Student: The target is aspartate kinase from unclassified Cyanobacteriota, possibly just one domain: MSLIIQKYDQAYLESVEKIRTVASHICQTVKAGNSVVVVAPVMAEMTARWIGFADEISTNSYLRERNMIIAAGEQVAIALLSMALQELGQPAISLTNYQIGIITEAEYMDPLSLNIQTERIERYLNEEKVVVLTDFHNLTTTENIEIWPLEQGVIDASTDAFIIALSAKLQANHCEIYTDKCGLFTAYPQILPNIRL

The starting nanobody, numbered sequentially, is: QVQLQESGGGLVQAGGSLRLSCAASGSTLKYYTMGWYRQAPGKEREFVAAITYNGKTNYADSVKGRFTISRDNAKNTVYLQMNSLKPEDTAVYYCAVRSILYPYRLYWGQGTQVTVSS

Tutor: Every structure here, and every gain or loss in binding, is computed rather than measured.

Student: The first replacement is Tyr31Met in the binder's CDR1. The starting design has no reliable pose, so the tyrosine's contacts are unknown. Do the predictions make this one worth synthesizing?

Tutor: No, it is predicted to bind worse. It has no reliable pose either, so contacts cannot explain why.

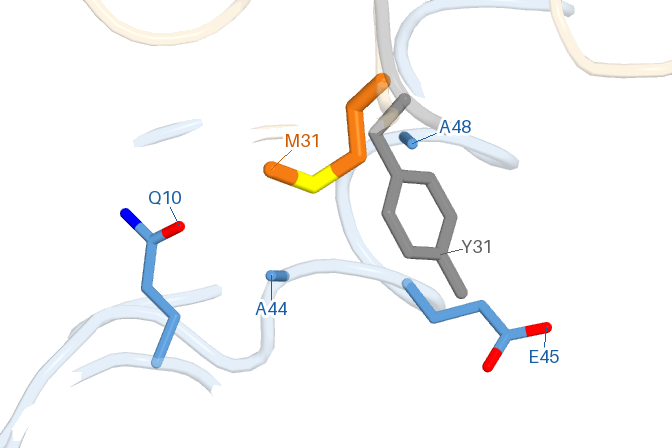
Tyr31Met near target Gln10, Ala44, Glu45 and Ala48, with the old side chain gray, the new one orange and target residues blue. Only one of the repeated predictions is pictured each time, with dashes for its possible hydrogen bonds; the text counts only contacts that most of the models share.

Student: Would swapping the parent sequence for Tyr31Lys/Ala96Leu/Val97Lys, which also alters two CDR3 residues with unknown contacts, improve our hit?

Tutor: No, it is a predicted setback. The pose stays uncertain, and no single replacement can be blamed.

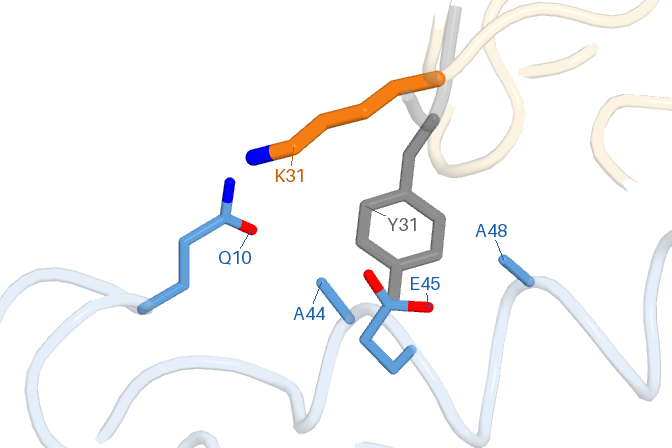
Tyr31Lys near target Gln10, Ala44, Glu45 and Ala48.

Student: Tyr53Leu/Ala96Ile changes CDR2 and CDR3, again without known contacts. Would dropping it mean missing a better binder?

Tutor: No, drop it; predicted binding declines. These aliphatic side chains yield no dependable pose, so we keep the starting sequence.

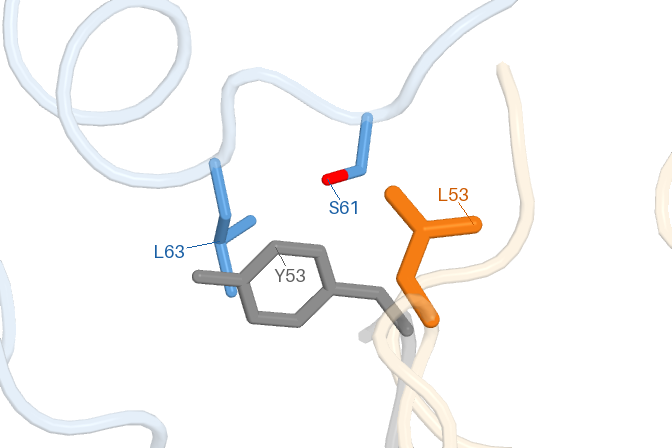
Tyr53Leu near target Ser61 and Leu63, with the old binder laid onto the new pose.

Student: Is Tyr53His, at that same CDR2 position, worth making?

Tutor: Yes, it is predicted to bind better and becomes the parent sequence. A credible pose appears, with His53 resting against target Ala48 and Ile51 and hydrogen bonding to the Ala48 backbone. A compact ring with polar nitrogens may suit this helix by combining packing with a hydrogen bond.

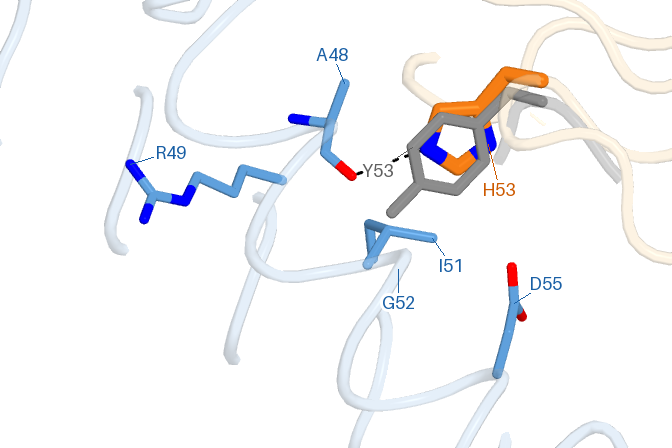
Tyr53His beside target Ala48, Arg49, Ile51, Gly52 and Asp55.

Student: In CDR3, Arg98 has no consistent contact, Pro103 lies against target Ile70, and Tyr104 grazes target Asn67, His137, Leu150 and Ile155. Would Arg98Trp/Pro103Phe/Tyr104Val improve on the parent sequence?

Tutor: No, it is a large predicted setback, and the pose becomes unreliable. Losing proline's rigidity while adding two bulky rings might distort the loop, though the effects cannot be separated.

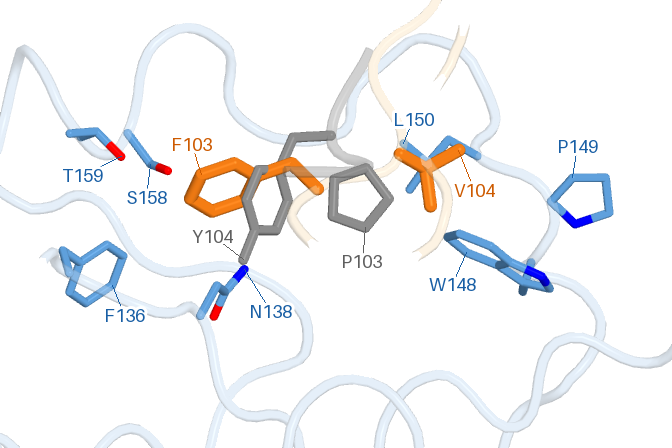
Pro103Phe/Tyr104Val laid onto the earlier pose, near target Phe136, Trp148, Pro149 and Leu150.

Student: Binder Tyr31 now packs against target Ala44, Glu45 and Ala48. Would I miss a better binder by skipping Tyr31Trp?

Tutor: No, predicted binding declines, and no convincing pose remains. The larger ring may be hard to accommodate in this parent sequence.

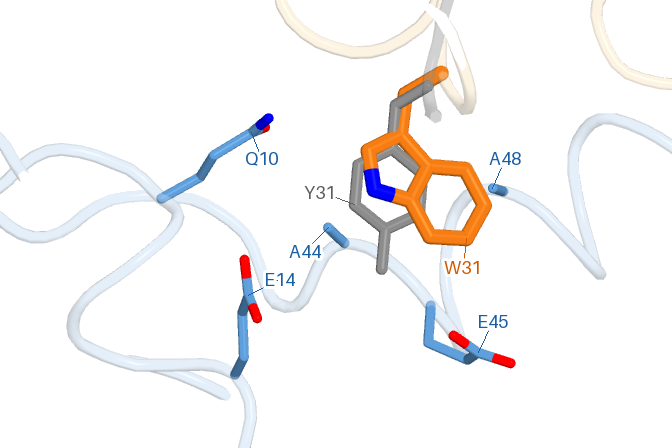
Tyr31Trp near target Gln10, Ala44, Glu45 and Ala48.

Student: Leu101 in CDR3 sits against target Val42, Ala44 and Thr47. Is Leu101Phe worth synthesizing?

Tutor: Yes, it is predicted to bind more tightly, and we carry it forward. Phe101 keeps those contacts and adds target Gln10, Ala48 and Ile51, so the broad ring probably covers this largely nonpolar patch more fully. The pose shifts: binder Tyr102 trades target Val42 for His137, while binder Pro103 and Tyr104 reach target Leu63.

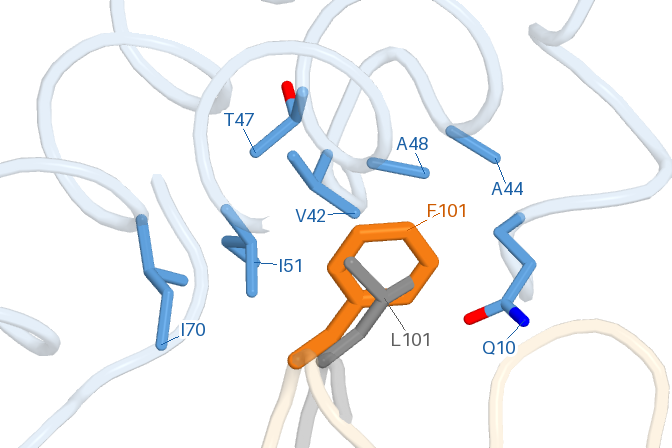
Leu101Phe among target Gln10, Val42, Ala44, Thr47, Ala48 and Ile51.

Student: Here binder Tyr31 contacts target Ala44 and Ala48, while Ala50 in CDR2 has no lasting partner. Would switching to Tyr31Trp/Ala50Tyr help?

Tutor: Yes, it is a predicted improvement, and both replacements join the parent sequence. Trp31 packs against target Ala44, Glu45 and Ala48, and Tyr50 reaches target Trp148, although binder Tyr102 loses a hydrogen bond to target Asp135. The new aromatic contact could matter, since Tyr31Trp alone fares worse. But that comparison uses a parent sequence lacking Phe101, so the credit stays unassigned.

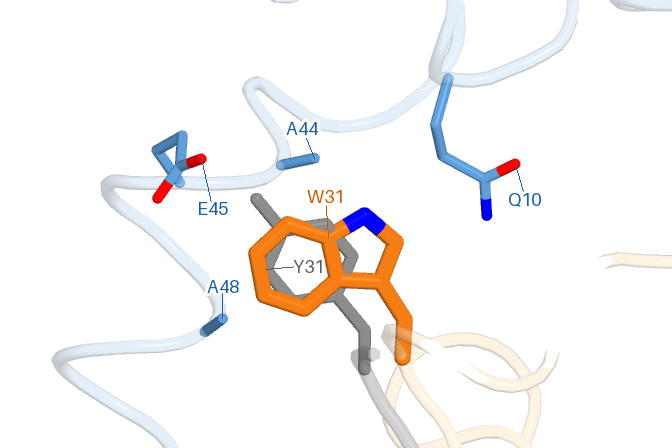
Tyr31Trp beside target Gln10, Ala44, Glu45 and Ala48.

Student: Ile100 in CDR3 leans on target Ala48 and Ile51. Would omitting Ile100Thr cost me a better binder?

Tutor: No, predicted binding falls sharply, and the pose is no longer dependable. Threonine is also branched, but smaller and polar, so it likely covers these hydrophobic side chains poorly.

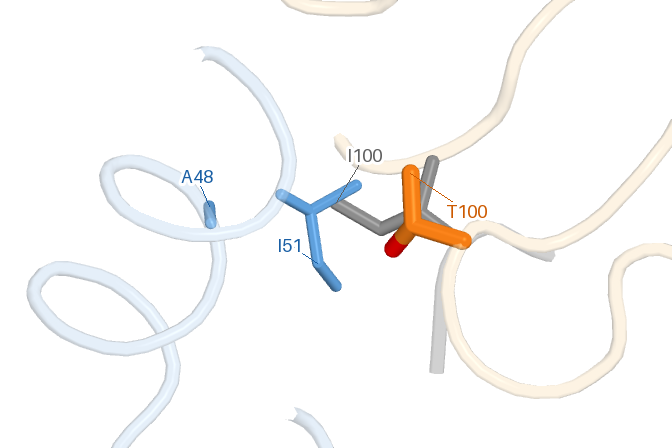
Ile100Thr laid onto the earlier pose, near target Ala48 and Ile51.

Student: Asn58 in CDR2 only brushes target Thr59 and Trp148, and Arg105 in CDR3 brushes target Ala157. Is Asn58Gln/Arg105Phe worth making?

Tutor: No, it is expected to bind far worse. It has no trustworthy pose, and such faint original contacts do not explain the loss.

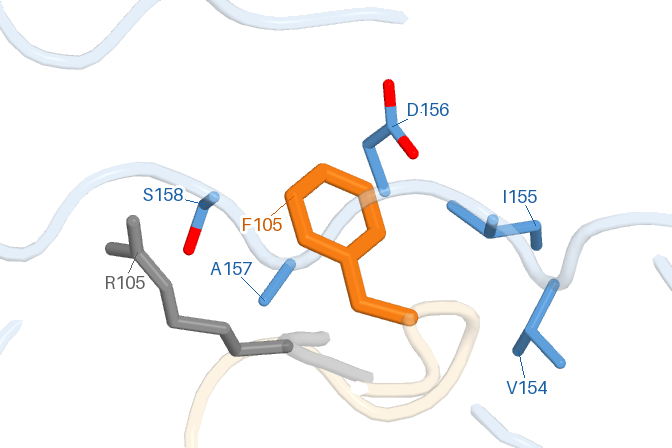
Arg105Phe laid onto the earlier pose, near target Ile155, Asp156 and Ala157.

Student: Binder Gly35, in CDR1, grazes target Trp148, while binder Tyr102 grazes target Gln10, Glu74, Asp135 and His137. Would Gly35Pro/Tyr102Phe/Arg105Asn, which also removes the arginine near target Ala157, improve our hit?

Tutor: No, it is a major predicted setback, with an uncertain pose. Proline could strain the backbone, and phenylalanine lacks a hydroxyl for those polar neighbors, but neither explanation is isolated.

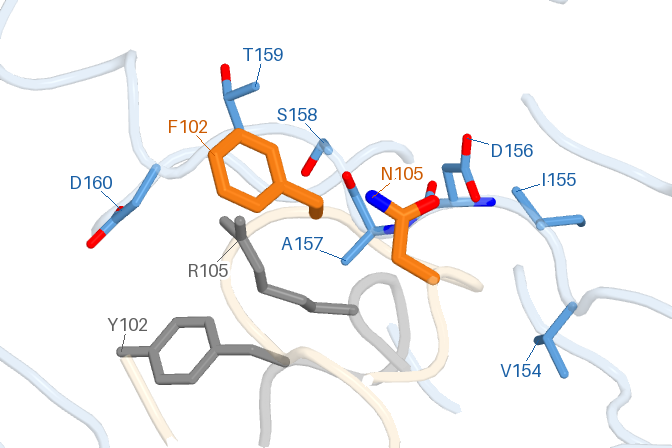
Tyr102Phe/Arg105Asn laid onto the earlier pose, with target Val154 through Asp160.

Student: Lys30 in CDR1 forms a salt bridge with target Glu45, binder Phe101 covers the patch around target Ala44, and Leu106 in CDR3 skims target Trp148 and Leu150. Would dropping Lys30Leu/Phe101Ala/Leu106Phe mean missing anything?

Tutor: No, drop it; predicted binding declines steeply. No clear pose survives, plausibly because a charge pair and a broad packing surface disappear together.

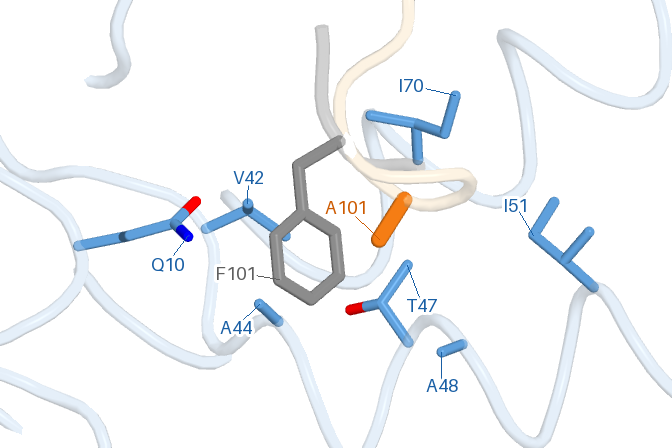
Phe101Ala among target Gln10, Val42, Ala44, Thr47, Ala48 and Ile51.

Student: Is Asn54Lys/Phe101Ile/Tyr104Phe worth synthesizing? Besides the ring at 101, it replaces CDR2's Asn54, lightly touching target Ala48 and Gly52, and binder Tyr104, which packs on target Leu63 and Asn67 and hydrogen bonds to the latter.

Tutor: No, it is predicted to bind much worse, and its placement is unreliable. Isoleucine offers less surface than phenylalanine, and the hydroxyl at 104 is gone. Any of the three could contribute.

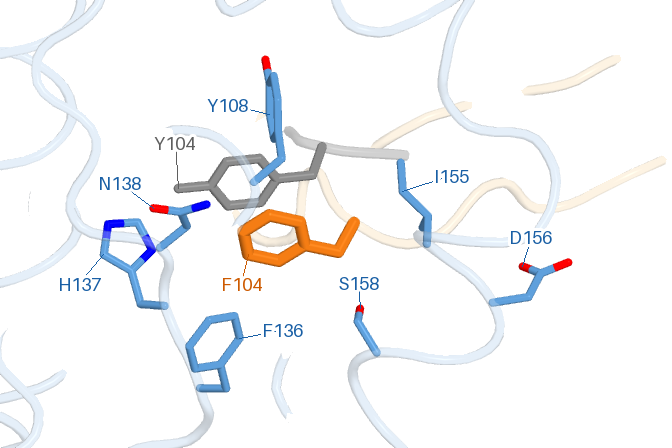
Tyr104Phe near target Phe136, His137, Asn138 and Ile155.

Student: Would Tyr102Leu alone improve on the parent sequence, given how lightly that tyrosine touches target Gln10, Glu74, Asp135 and His137?

Tutor: No, it is a large predicted setback, leaving no reliable pose. A purely hydrophobic side chain may be ill suited to these polar surroundings. Light contact does not make a position free to change.

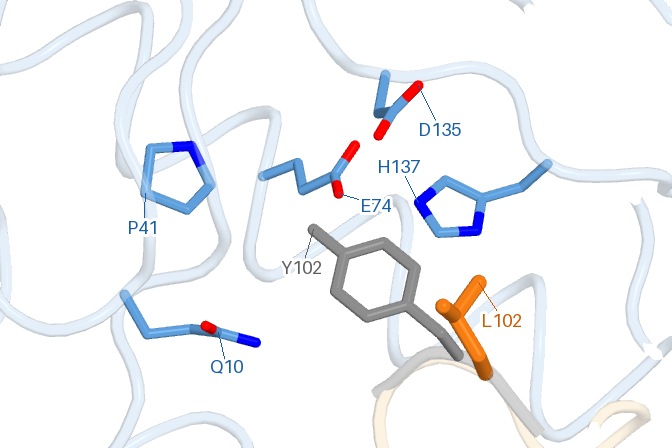
Tyr102Leu laid onto the earlier pose, near target Gln10, Glu74, Asp135 and His137.

Student: Tyr102Arg/Tyr104Asn/Arg105Glu replaces that tyrosine, the one bonded to target Asn67, and the arginine near target Ala157. Would dropping it mean missing a better binder?

Tutor: Yes, keep it; it is predicted to bind better and becomes the parent sequence. The pose shifts, Glu105 forms a salt bridge with target Lys181, and Asn104 packs against target Ile155. Binder Ser27, Phe47 and Arg98 gain contacts with target Lys181, Ile147 and Pro149, respectively. These additions may outweigh Arg102 sitting near the like charge of target Lys7, but no replacement earns the credit alone.

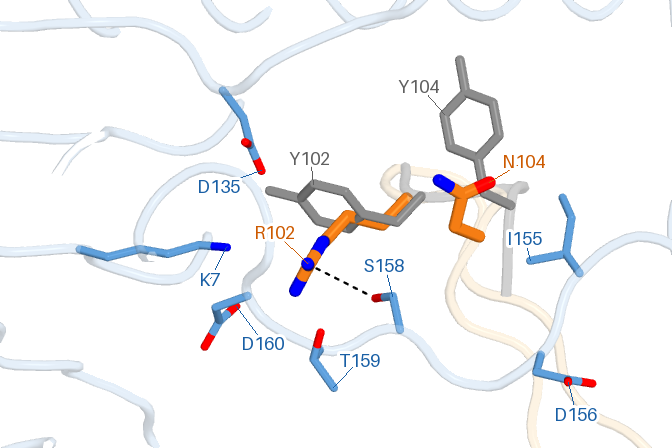
Tyr102Arg/Tyr104Asn near target Lys7, Asp135, Ile155 and Asp160.

Student: Lys56 in CDR2 hydrogen bonds to the backbone of target Asp55. Is Lys56Glu worth making?

Tutor: No, it is expected to bind far worse. The binder's new glutamate cannot donate that bond and lies near the target's own Glu56, so repulsion is a likely cause. Binder Arg102 gains a salt bridge with target Asp135, but the contacts with target Lys181 and Ile147 are lost.

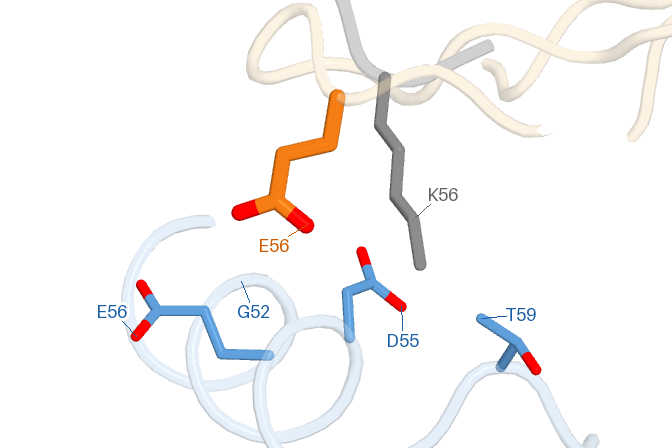
Lys56Glu near target Gly52, Asp55, Glu56 and Thr59.

Student: Which design is best overall?

Tutor: The one carrying Tyr31Trp/Ala50Tyr/Tyr53His/Leu101Phe/Tyr102Arg/Tyr104Asn/Arg105Glu. It has a confidently modelled interface and is predicted to bind far better than the start.

Its sequence is: QVQLQESGGGLVQAGGSLRLSCAASGSTLKWYTMGWYRQAPGKEREFVAYITHNGKTNYADSVKGRFTISRDNAKNTVYLQMNSLKPEDTAVYYCAVRSIFRPNELYWGQGTQVTVSS

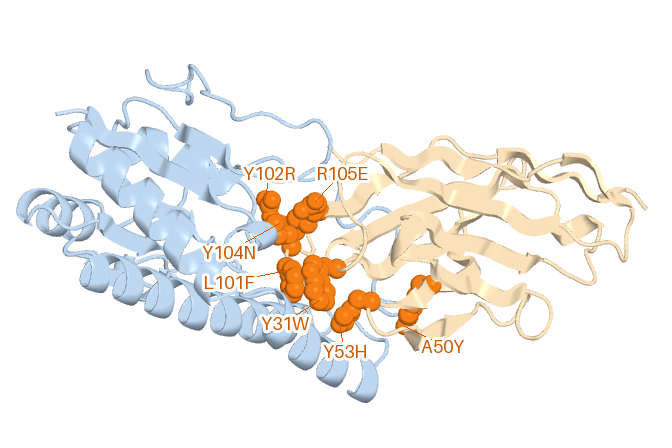
The final complex, with the target pale blue, the binder pale orange and the side chains that differ from the start as orange spheres.

Student: What does this target want from a binder?

Tutor: The predictions favor covering the target helix from Ala44 to Ile51 with the binder's aromatic Phe101, hydrophobic Ile100 and hydrogen-bonding His53. These have the clearest support from single replacements, and Trp31 packs alongside them in the final combination.

The target loop from Ile147 to Gln152 offers a second surface, where binder Tyr50, Arg98 and framework Tyr37 combine packing with hydrogen bonds to the backbone. Binder Pro103 contacts target Leu63, Ile70 and Trp148.

Around these patches, the predictions favor lysines at binder positions 30 and 56, facing target Glu45 and Asp55, and Glu105 facing target Lys181, though only Lys56 is changed on its own. Arg102 and Asn104 are supported only together with Glu105. The changes to avoid, by these predictions, are a small polar residue at binder position 100, leucine at 102, negative charge at 56 and, less certainly, a smaller side chain at 101.